Biochemist: What is the target, and where is the site?

Structural biologist: It is a plasmid stabilization protein from Saganbacteria, possibly one domain of it. The site spans a strand and a helical surface bearing hydrophobic and charged residues. Structures and binding effects here are model predictions, so experiments might disagree.

Biochemist: The target reads: MIYFFKPSFKRLFKKLQALKRDQVLEAIEALKIVLESKKSIEGLGLKLLSNNIWEIRSSLKDRIIFTFDDEIITFVLVGNHDEVKRYLKNL

Our starting nanobody, the first parent, reads: QVQLQESGGGLVQAGGSLRLSCTASGRTDGYYDMGWFRQAPGKDREFVAAISYAGGRTDNAGSVKGRFTISRDNAKNTVYLQMNSLKPEDTAVYYCAAKDVLETLRGYEYSYWGQGTQVTVSS

A model of the two together, with the target as the first chain:
């Protein structure tokens, strides 16, 4: 697995409060464990949104959007439902 | 820039234990995966142990598996290497290394390095 972080993700991540940043990194760590070790992690909220666009949850309200193609994971967005919907519409 | 400072090195007899510390300072807004490397005289630098920022993923070189334990305390910006059952072949300069979790580097490259701490294990 190769993991990339788009500038859009980095910008949105840095705007989060510290607790939310920690939750986001914990969710990414859990995703990496699932993808690399085949261990099941409950509460991750892994969801396919379209072709190669996926979502996981970092908290009740916050989501992480990434693309997954041929062993490449690219983290694109992080935010709440409305923020993510708005960002996806403007892409 | 993040700056790394190792401590806890020294002279110890074979079979003994030592705990290394590495404290990060400078860029307090960064999130780092951390590692320990070592270099004996006349040898290439070799991987010893790694830990993810969240602490859920650890890895150890085969030569130290079961003897060395990496851990971290993010509140103190510090990573530890507990070294047990030390052998003369563990004698080396030990380096702390860091990479930003949000940056992609080729292979297992670390961007930031400490100056190293000497560990000497006598027979």
């Amino acid at each position: 697995m190769i993991y990339f972080f788009k500038p859009s993700f980095k910008r949105l991540f840095k705007k989060l409060q510290a607790l939310k940043r920690d939750q986001v990194l914990e969710a990414i760590e859990a995703l990496k464990i699932v993808l690399e070790s085949k261990k099941s992690i409950e509460g991750l909220g892994l969801k396919l949104l379209s072709n190669n666009i996926w979502e996981i949850r970092s908290s009740l309200k916050d989501r992480i959007i990434f693309t997954f193609d041929d062993e490449i994971i690219t983290f694109v967005l992080v935010g709440n439902h409305d923020e993510v919907k708005r960002y996806l519409k403007n892409l | 820039q993040v700056q790394l400072q190792e401590s806890g090195g020294g002279l110890v007899q074979a079979g003994g234990s030592l705990r290394l510390s590495c404290t990060a300072s400078g860029r307090t807004d960064g999130y780092y995966d951390m590692g320990w490397f070592r270099q004996a005289p006349g040898k290439d630098r070799e991987f010893v142990a790694a830990i993810s920022y969240a602490g859920g993923r650890t890895d150890n070189a085969g030569s130290v598996k079961g003897r060395f334990t990496i851990s971290r305390d993010n509140a103190k910006n510090t990573v530890y290497l507990q070294m047990n059952s030390l052998k003369p072949e563990d004698t080396a300069v030990y380096y702390c290394a860091a990479k930003d979790v949000l940056e992609t580097l080729r292979g297992y490259e670390y961007s930031y390095w400490g100056q190293g701490t000497q560990v000497t294990v006598s027979s």

With each chain numbered sequentially, how do they meet?

Structural biologist: The binder's CDR1 reaches target Phe13, Arg21 and Leu25. CDR2 follows the helix from Asp22 to Glu36, while CDR3 meets Tyr3 through Phe5, Lys10, Phe13 and Leu25.

Biochemist: Rate binder mutations in CDR2, glutamine in place of Ser52 and alanine in place of Gly56: helpful, harmful or neutral?

Structural biologist: Harmful, by prediction. Both originals hydrogen-bond to target Glu29, Gly56 through its backbone. The mutant has no reliable placement, so crowding is only a guess.

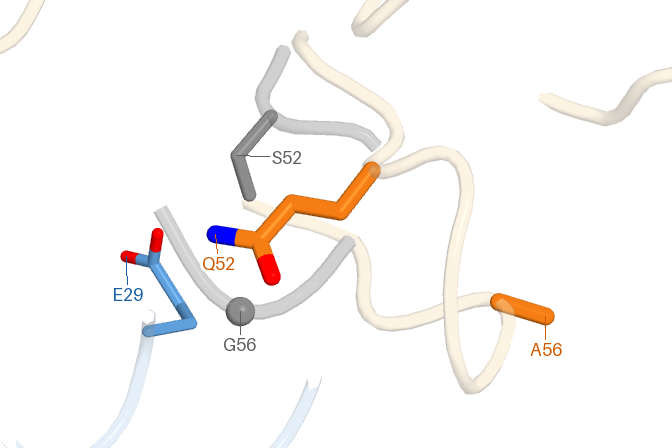
Glutamine in place of Ser52 and alanine in place of Gly56 near Glu29, with old side chains gray, new ones orange and target residues blue. Each close-up shows one of several predicted models, with close polar atoms joined by dashes; only those that persist from model to model count as bonds in the text.

Biochemist: Your verdict on phenylalanine in place of Leu102 and arginine in place of Tyr108, in CDR3?

Structural biologist: Much tighter predicted binding, making this the parent. Phe102 keeps target Phe5 and Phe13 and trades Lys10 for Phe9, plausibly suiting that aromatic cluster. Arg108 forms a salt bridge with target Glu29, where tyrosine had no steady contact. The binder also shifts, so credit is unclear.

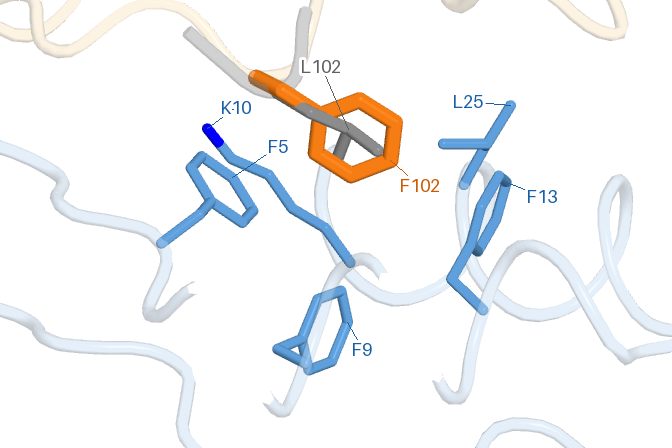
Phenylalanine in place of Leu102, with target Phe5, Phe9 and Phe13.

Biochemist: Could tyrosine in place of Ser52 and asparagine in place of Asp59 cost some grip?

Structural biologist: Yes, the modelled grip loosens greatly. Position 52 loses its hydrogen bond, now to target Glu26. Neutral Asn59 gives up aspartate's salt bridge with target Lys39 and its contacts with Ile33 and Ser37.

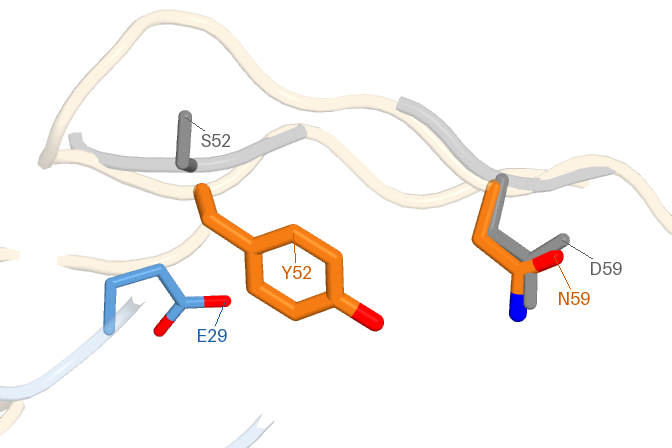
Tyrosine in place of Ser52 and asparagine in place of Asp59 near target Glu29, with the old binder laid onto the new pose.

Biochemist: How do you rate asparagine in place of Tyr31 and isoleucine in place of Gly107?

Structural biologist: Predicted to hurt badly. In CDR1, the smaller Asn31 keeps target Leu25 but loses Phe13 and the hydrogen bond to Arg21. Ile107 forfeits a backbone bond with target Met1.

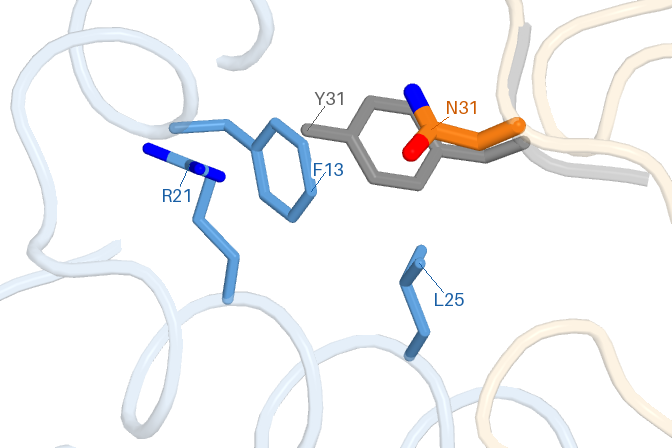
Asparagine in place of Tyr31, with target Phe13, Arg21 and Leu25.

Biochemist: Lysine in place of Tyr53 and tyrosine in place of Asp59: tighter, looser or the same?

Structural biologist: Far looser, in the model. Tyr53 lay against target Leu25 and Asp59 paired with Lys39. Replacing that ring and that charge may both matter, but no dependable pose emerges.

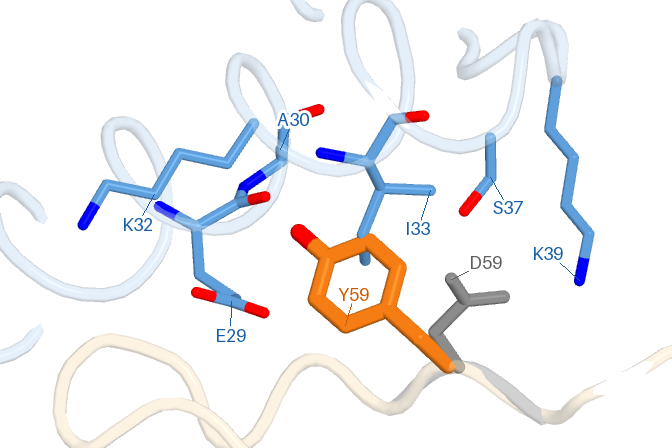
Tyrosine in place of Asp59, laid onto the parent's pose near target Ile33, Ser37 and Lys39.

Biochemist: Might threonine in place of Tyr53 and tyrosine in place of Gly55 loosen the hold?

Structural biologist: Yes, the computed hold loosens. Thr53 still touches target Leu25, and Tyr55 covers Asp22, Gln23 and Glu26. However, binder positions 55 to 57 lose their backbone bonds to Glu26, perhaps outweighing the added packing.

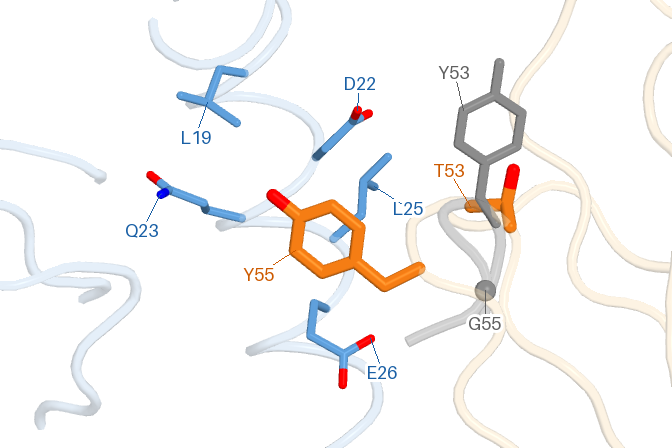
Threonine in place of Tyr53 and tyrosine in place of Gly55, with target Asp22, Gln23, Leu25 and Glu26.

Biochemist: Rate asparagine in place of Tyr31 with leucine in place of Gly55.

Structural biologist: About neutral, by prediction, so the parent stays. Asn31 again loses target Phe13 and Arg21. The binder shifts, Leu55 trades a backbone bond for packing on target Glu26, Glu29 and Ala30, and binder Arg57 pairs with Glu29, possibly compensating.

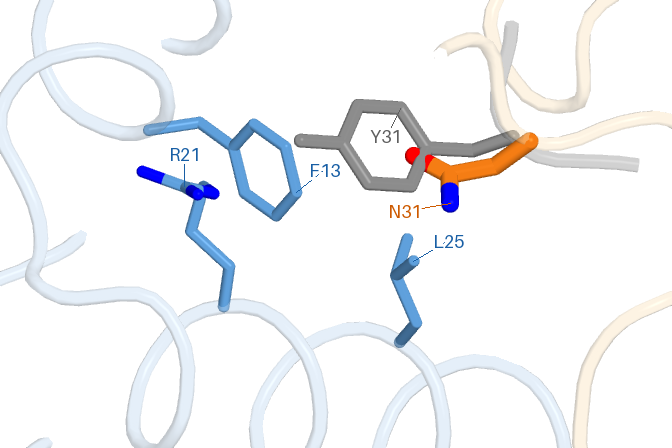
Asparagine in place of Tyr31, beside target Phe13, Arg21 and Leu25.

Biochemist: Your verdict on lysine in place of Tyr53 and arginine in place of Leu105?

Structural biologist: Much looser predicted binding. Lys53 keeps target Leu25, and Arg105 keeps the backbone bond with target Tyr3. Binder Tyr31 and Arg57 lose hydrogen bonds, but the contacts hardly explain so large a drop.

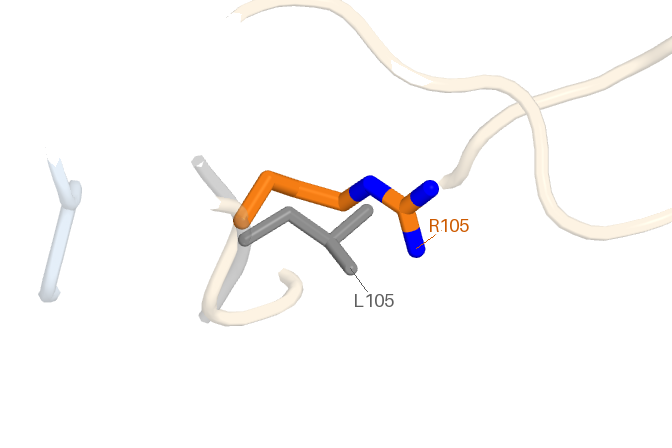
Arginine in place of Leu105, with no target residue close enough to draw.

Biochemist: Could serine in place of Arg106 and proline in place of Gly107 cost grip?

Structural biologist: No, the predicted grip tightens, giving a new parent. Contacts with target Ile2 and Met1 disappear, but the binder shifts, with Ser52 hydrogen-bonding to target Glu29 and Tyr53 to Asp22. Proline may stiffen CDR3 usefully.

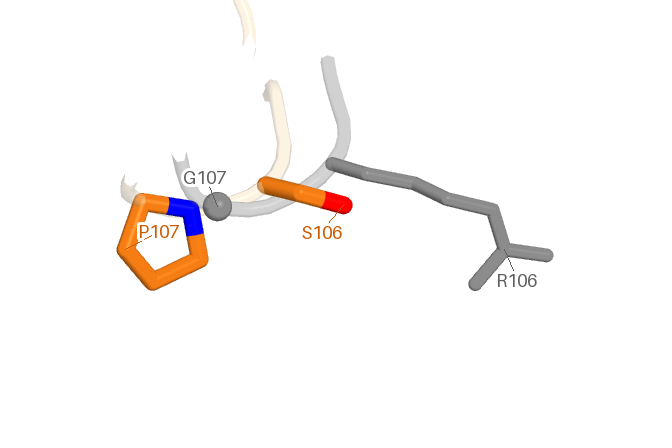
Serine in place of Arg106 and proline in place of Gly107, with the old binder laid onto the new pose and no target residue close enough to draw.

Biochemist: Do valine in place of Gly56 and tyrosine in place of Arg57 help or hurt?

Structural biologist: They help in the model and carry forward. Val56 keeps the backbone bond to target Glu29 and adds packing on Glu26 and Glu29. Tyr57 only grazes the helix, losing arginine's salt bridge with target Glu36, so valine seems the likelier contributor.

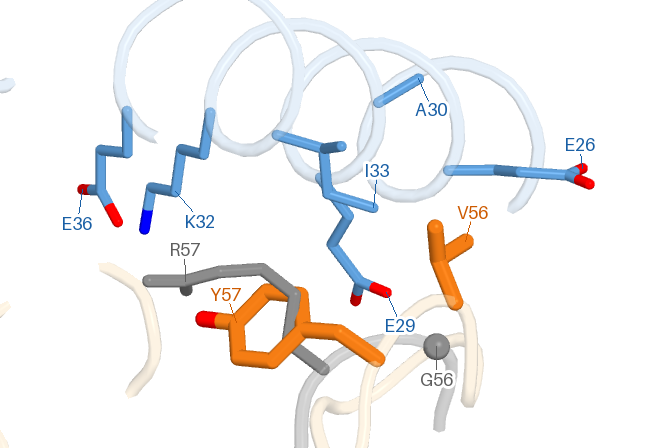
Valine in place of Gly56 and tyrosine in place of Arg57, with target Glu26, Glu29, Ile33 and Glu36.

Biochemist: Glycine in place of Ser52 and arginine in place of Tyr57: tighter or looser?

Structural biologist: Tighter, by prediction, and this becomes the parent. Gly52 surrenders serine's hydrogen bond to target Glu29. Arg57 bonds to Glu29 through its backbone, lies along Lys32 and Ile33 and regains Glu36, apparently outweighing repulsion from Lys32.

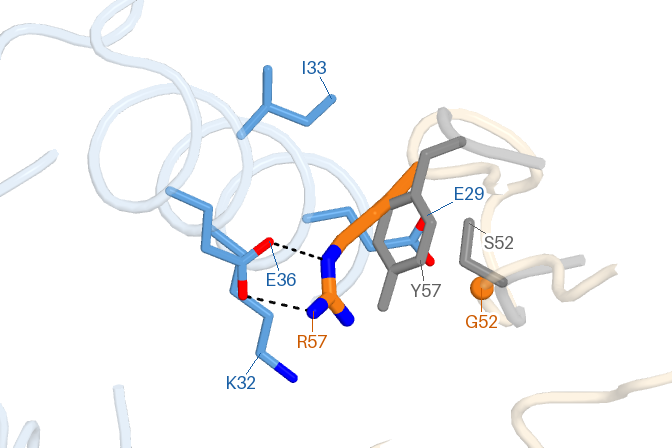
Glycine in place of Ser52 and arginine in place of Tyr57, with target Glu29, Lys32, Ile33 and Glu36.

Biochemist: Could isoleucine in place of Phe102 and serine in place of Thr104 weaken the grip?

Structural biologist: Yes, sharply, in the model. Ile102 loses target Phe9 and Leu25, probably filling the hydrophobic patch less well. Ser104 loses threonine's packing on target Phe4 and hydrogen bond to the Tyr3 backbone.

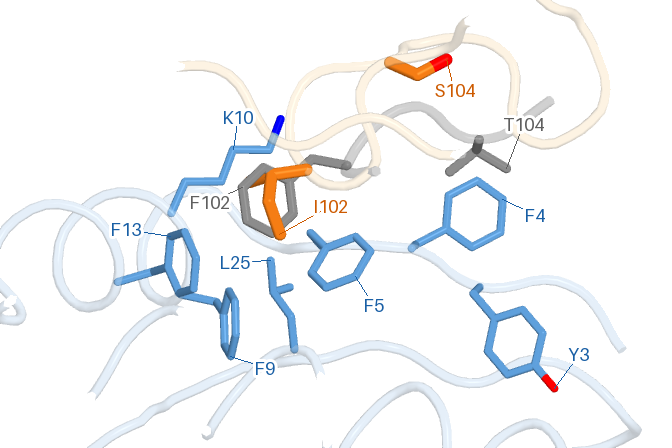
Isoleucine in place of Phe102 and serine in place of Thr104, with target Tyr3, Phe4, Phe9 and Leu25.

Biochemist: Rate tyrosine in place of Gly52 and glutamate in place of Phe102.

Structural biologist: Predicted to hurt greatly, with no trustworthy pose. Glutamate would put charge among the target's phenylalanines, and tyrosine might crowd Glu29, which glycine only brushed.

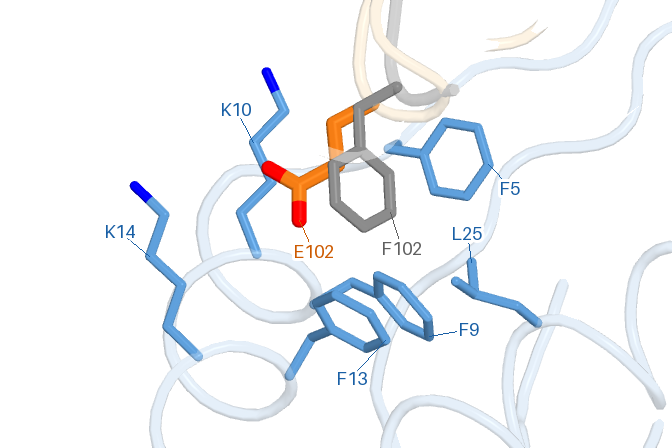
Glutamate in place of Phe102, with target Phe5, Phe9, Phe13 and Leu25.

Biochemist: Your verdict on lysine in place of Tyr31 and proline in place of Tyr53?

Structural biologist: Looser computed binding. Lys31 loses target Phe13 and Arg21, whose charge may repel it. Pro53 still touches target Leu25 but, lacking a hydroxyl and a backbone NH, loses the bonds to Asp22 and Glu29.

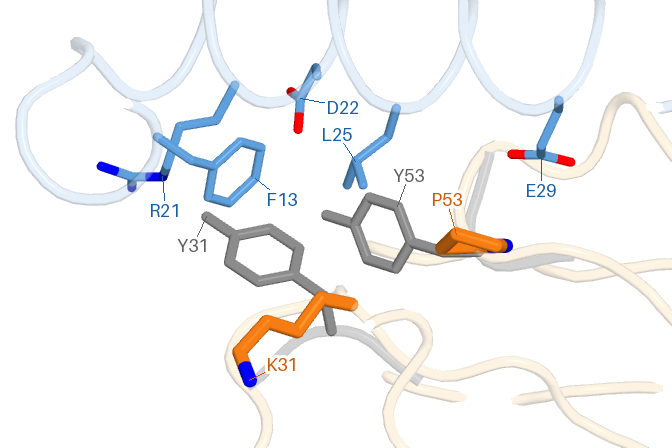
Lysine in place of Tyr31 and proline in place of Tyr53, with target Phe13, Arg21, Asp22 and Glu29.

Biochemist: Might serine in place of Gly52 and asparagine in place of Gly55 cost grip?

Structural biologist: Yes, the predicted grip loosens. Both glycines skimmed target Glu29. Ser52 rests against it and Asn55 makes no steady contact, while binder residues 53, 54 and 56 lose their backbone bonds to it, suggesting a disturbed loop.

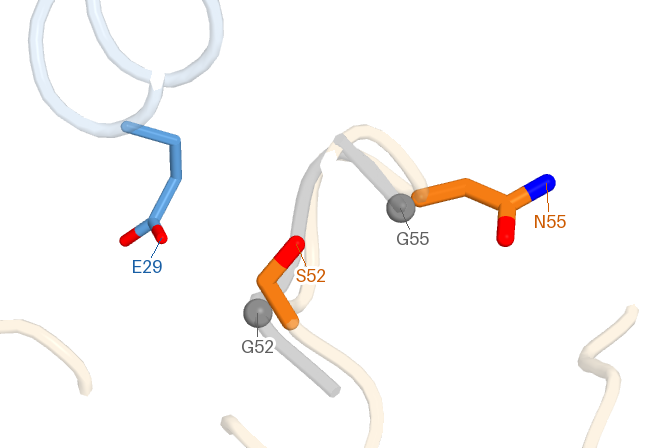
Serine in place of Gly52 and asparagine in place of Gly55, near target Glu29.

Biochemist: How do glutamate in place of Tyr31 and lysine in place of Arg57 rate?

Structural biologist: They hurt, by prediction. Glu31 keeps target Phe13 and Leu25 and forms a salt bridge with Arg21, while Lys57 retains Glu36. Binder Tyr53 loses its bond to target Asp22, but otherwise the contacts explain little.

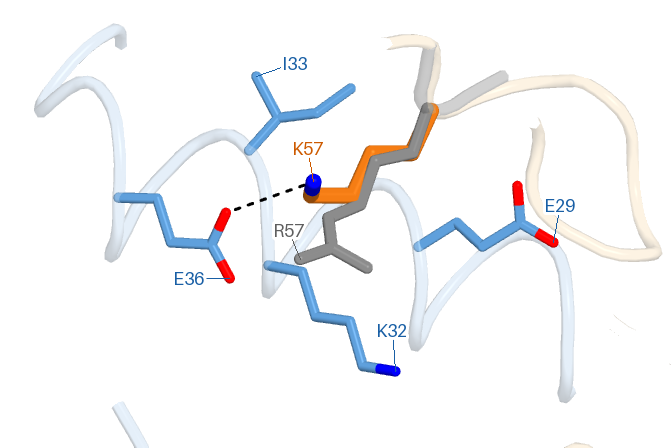
Lysine in place of Arg57, with target Glu29, Lys32, Ile33 and Glu36.

Biochemist: Leucine in place of Gly52 and phenylalanine in place of Tyr53: tighter or looser?

Structural biologist: Far looser, in the model. Leu52 presses on target Glu29, perhaps displacing the loop. Phe53 keeps target Leu25 but lacks the hydroxyl for Asp22 and loses the backbone bond to Glu29.

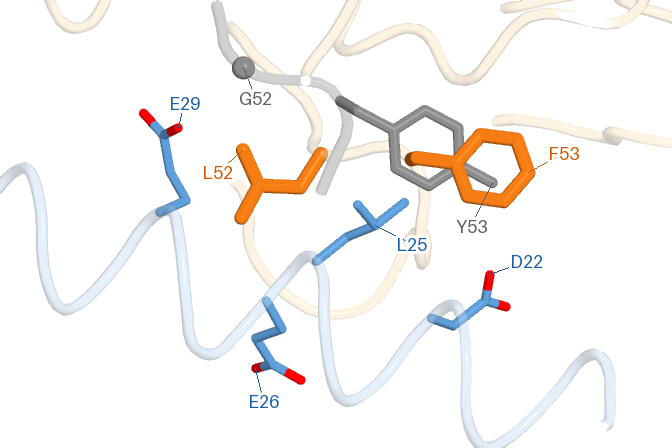
Leucine in place of Gly52 and phenylalanine in place of Tyr53, with target Asp22, Leu25 and Glu29.

Biochemist: Which design comes out best?

Structural biologist: The parent carrying Gly52, Val56, Phe102, Ser106, Pro107 and Arg108. It has a confidently modelled interface and far better predicted binding than the start: QVQLQESGGGLVQAGGSLRLSCTASGRTDGYYDMGWFRQAPGKDREFVAAIGYAGVRTDNAGSVKGRFTISRDNAKNTVYLQMNSLKPEDTAVYYCAAKDVFETLSPREYSYWGQGTQVTVSS

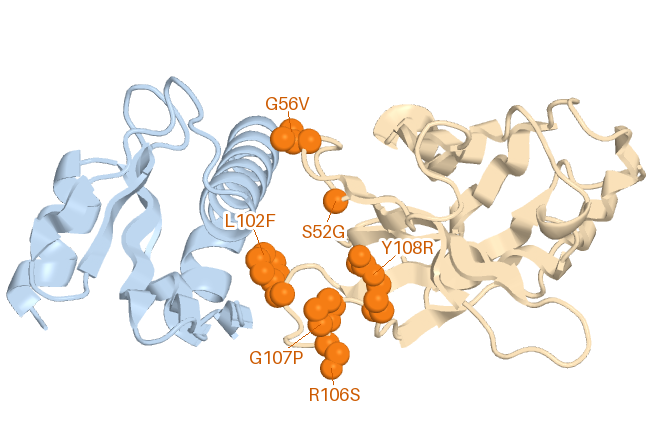
The final complex, target pale blue and binder pale orange, with side chains that differ from the start as orange spheres.

Biochemist: What does this target want from a binder?

Structural biologist: The mutations came in pairs, so individual roles are inferred. The predictions favor an aromatic ring at binder position 102 against target Phe5, Phe9, Phe13 and Leu25, with Thr104 on the strand. They favor tyrosines at 31 and 53, combining packing with hydrogen bonds to target Arg21 and Asp22, though one mutant tolerates losing Tyr31. CDR2 fares best offering its backbone to target Glu29, with tiny Gly52, compact hydrophobic Val56, and positive Arg57 reaching target Glu36. They argue against bulk at 52, a smaller or charged residue at 102, and replacing Tyr53 or Asp59.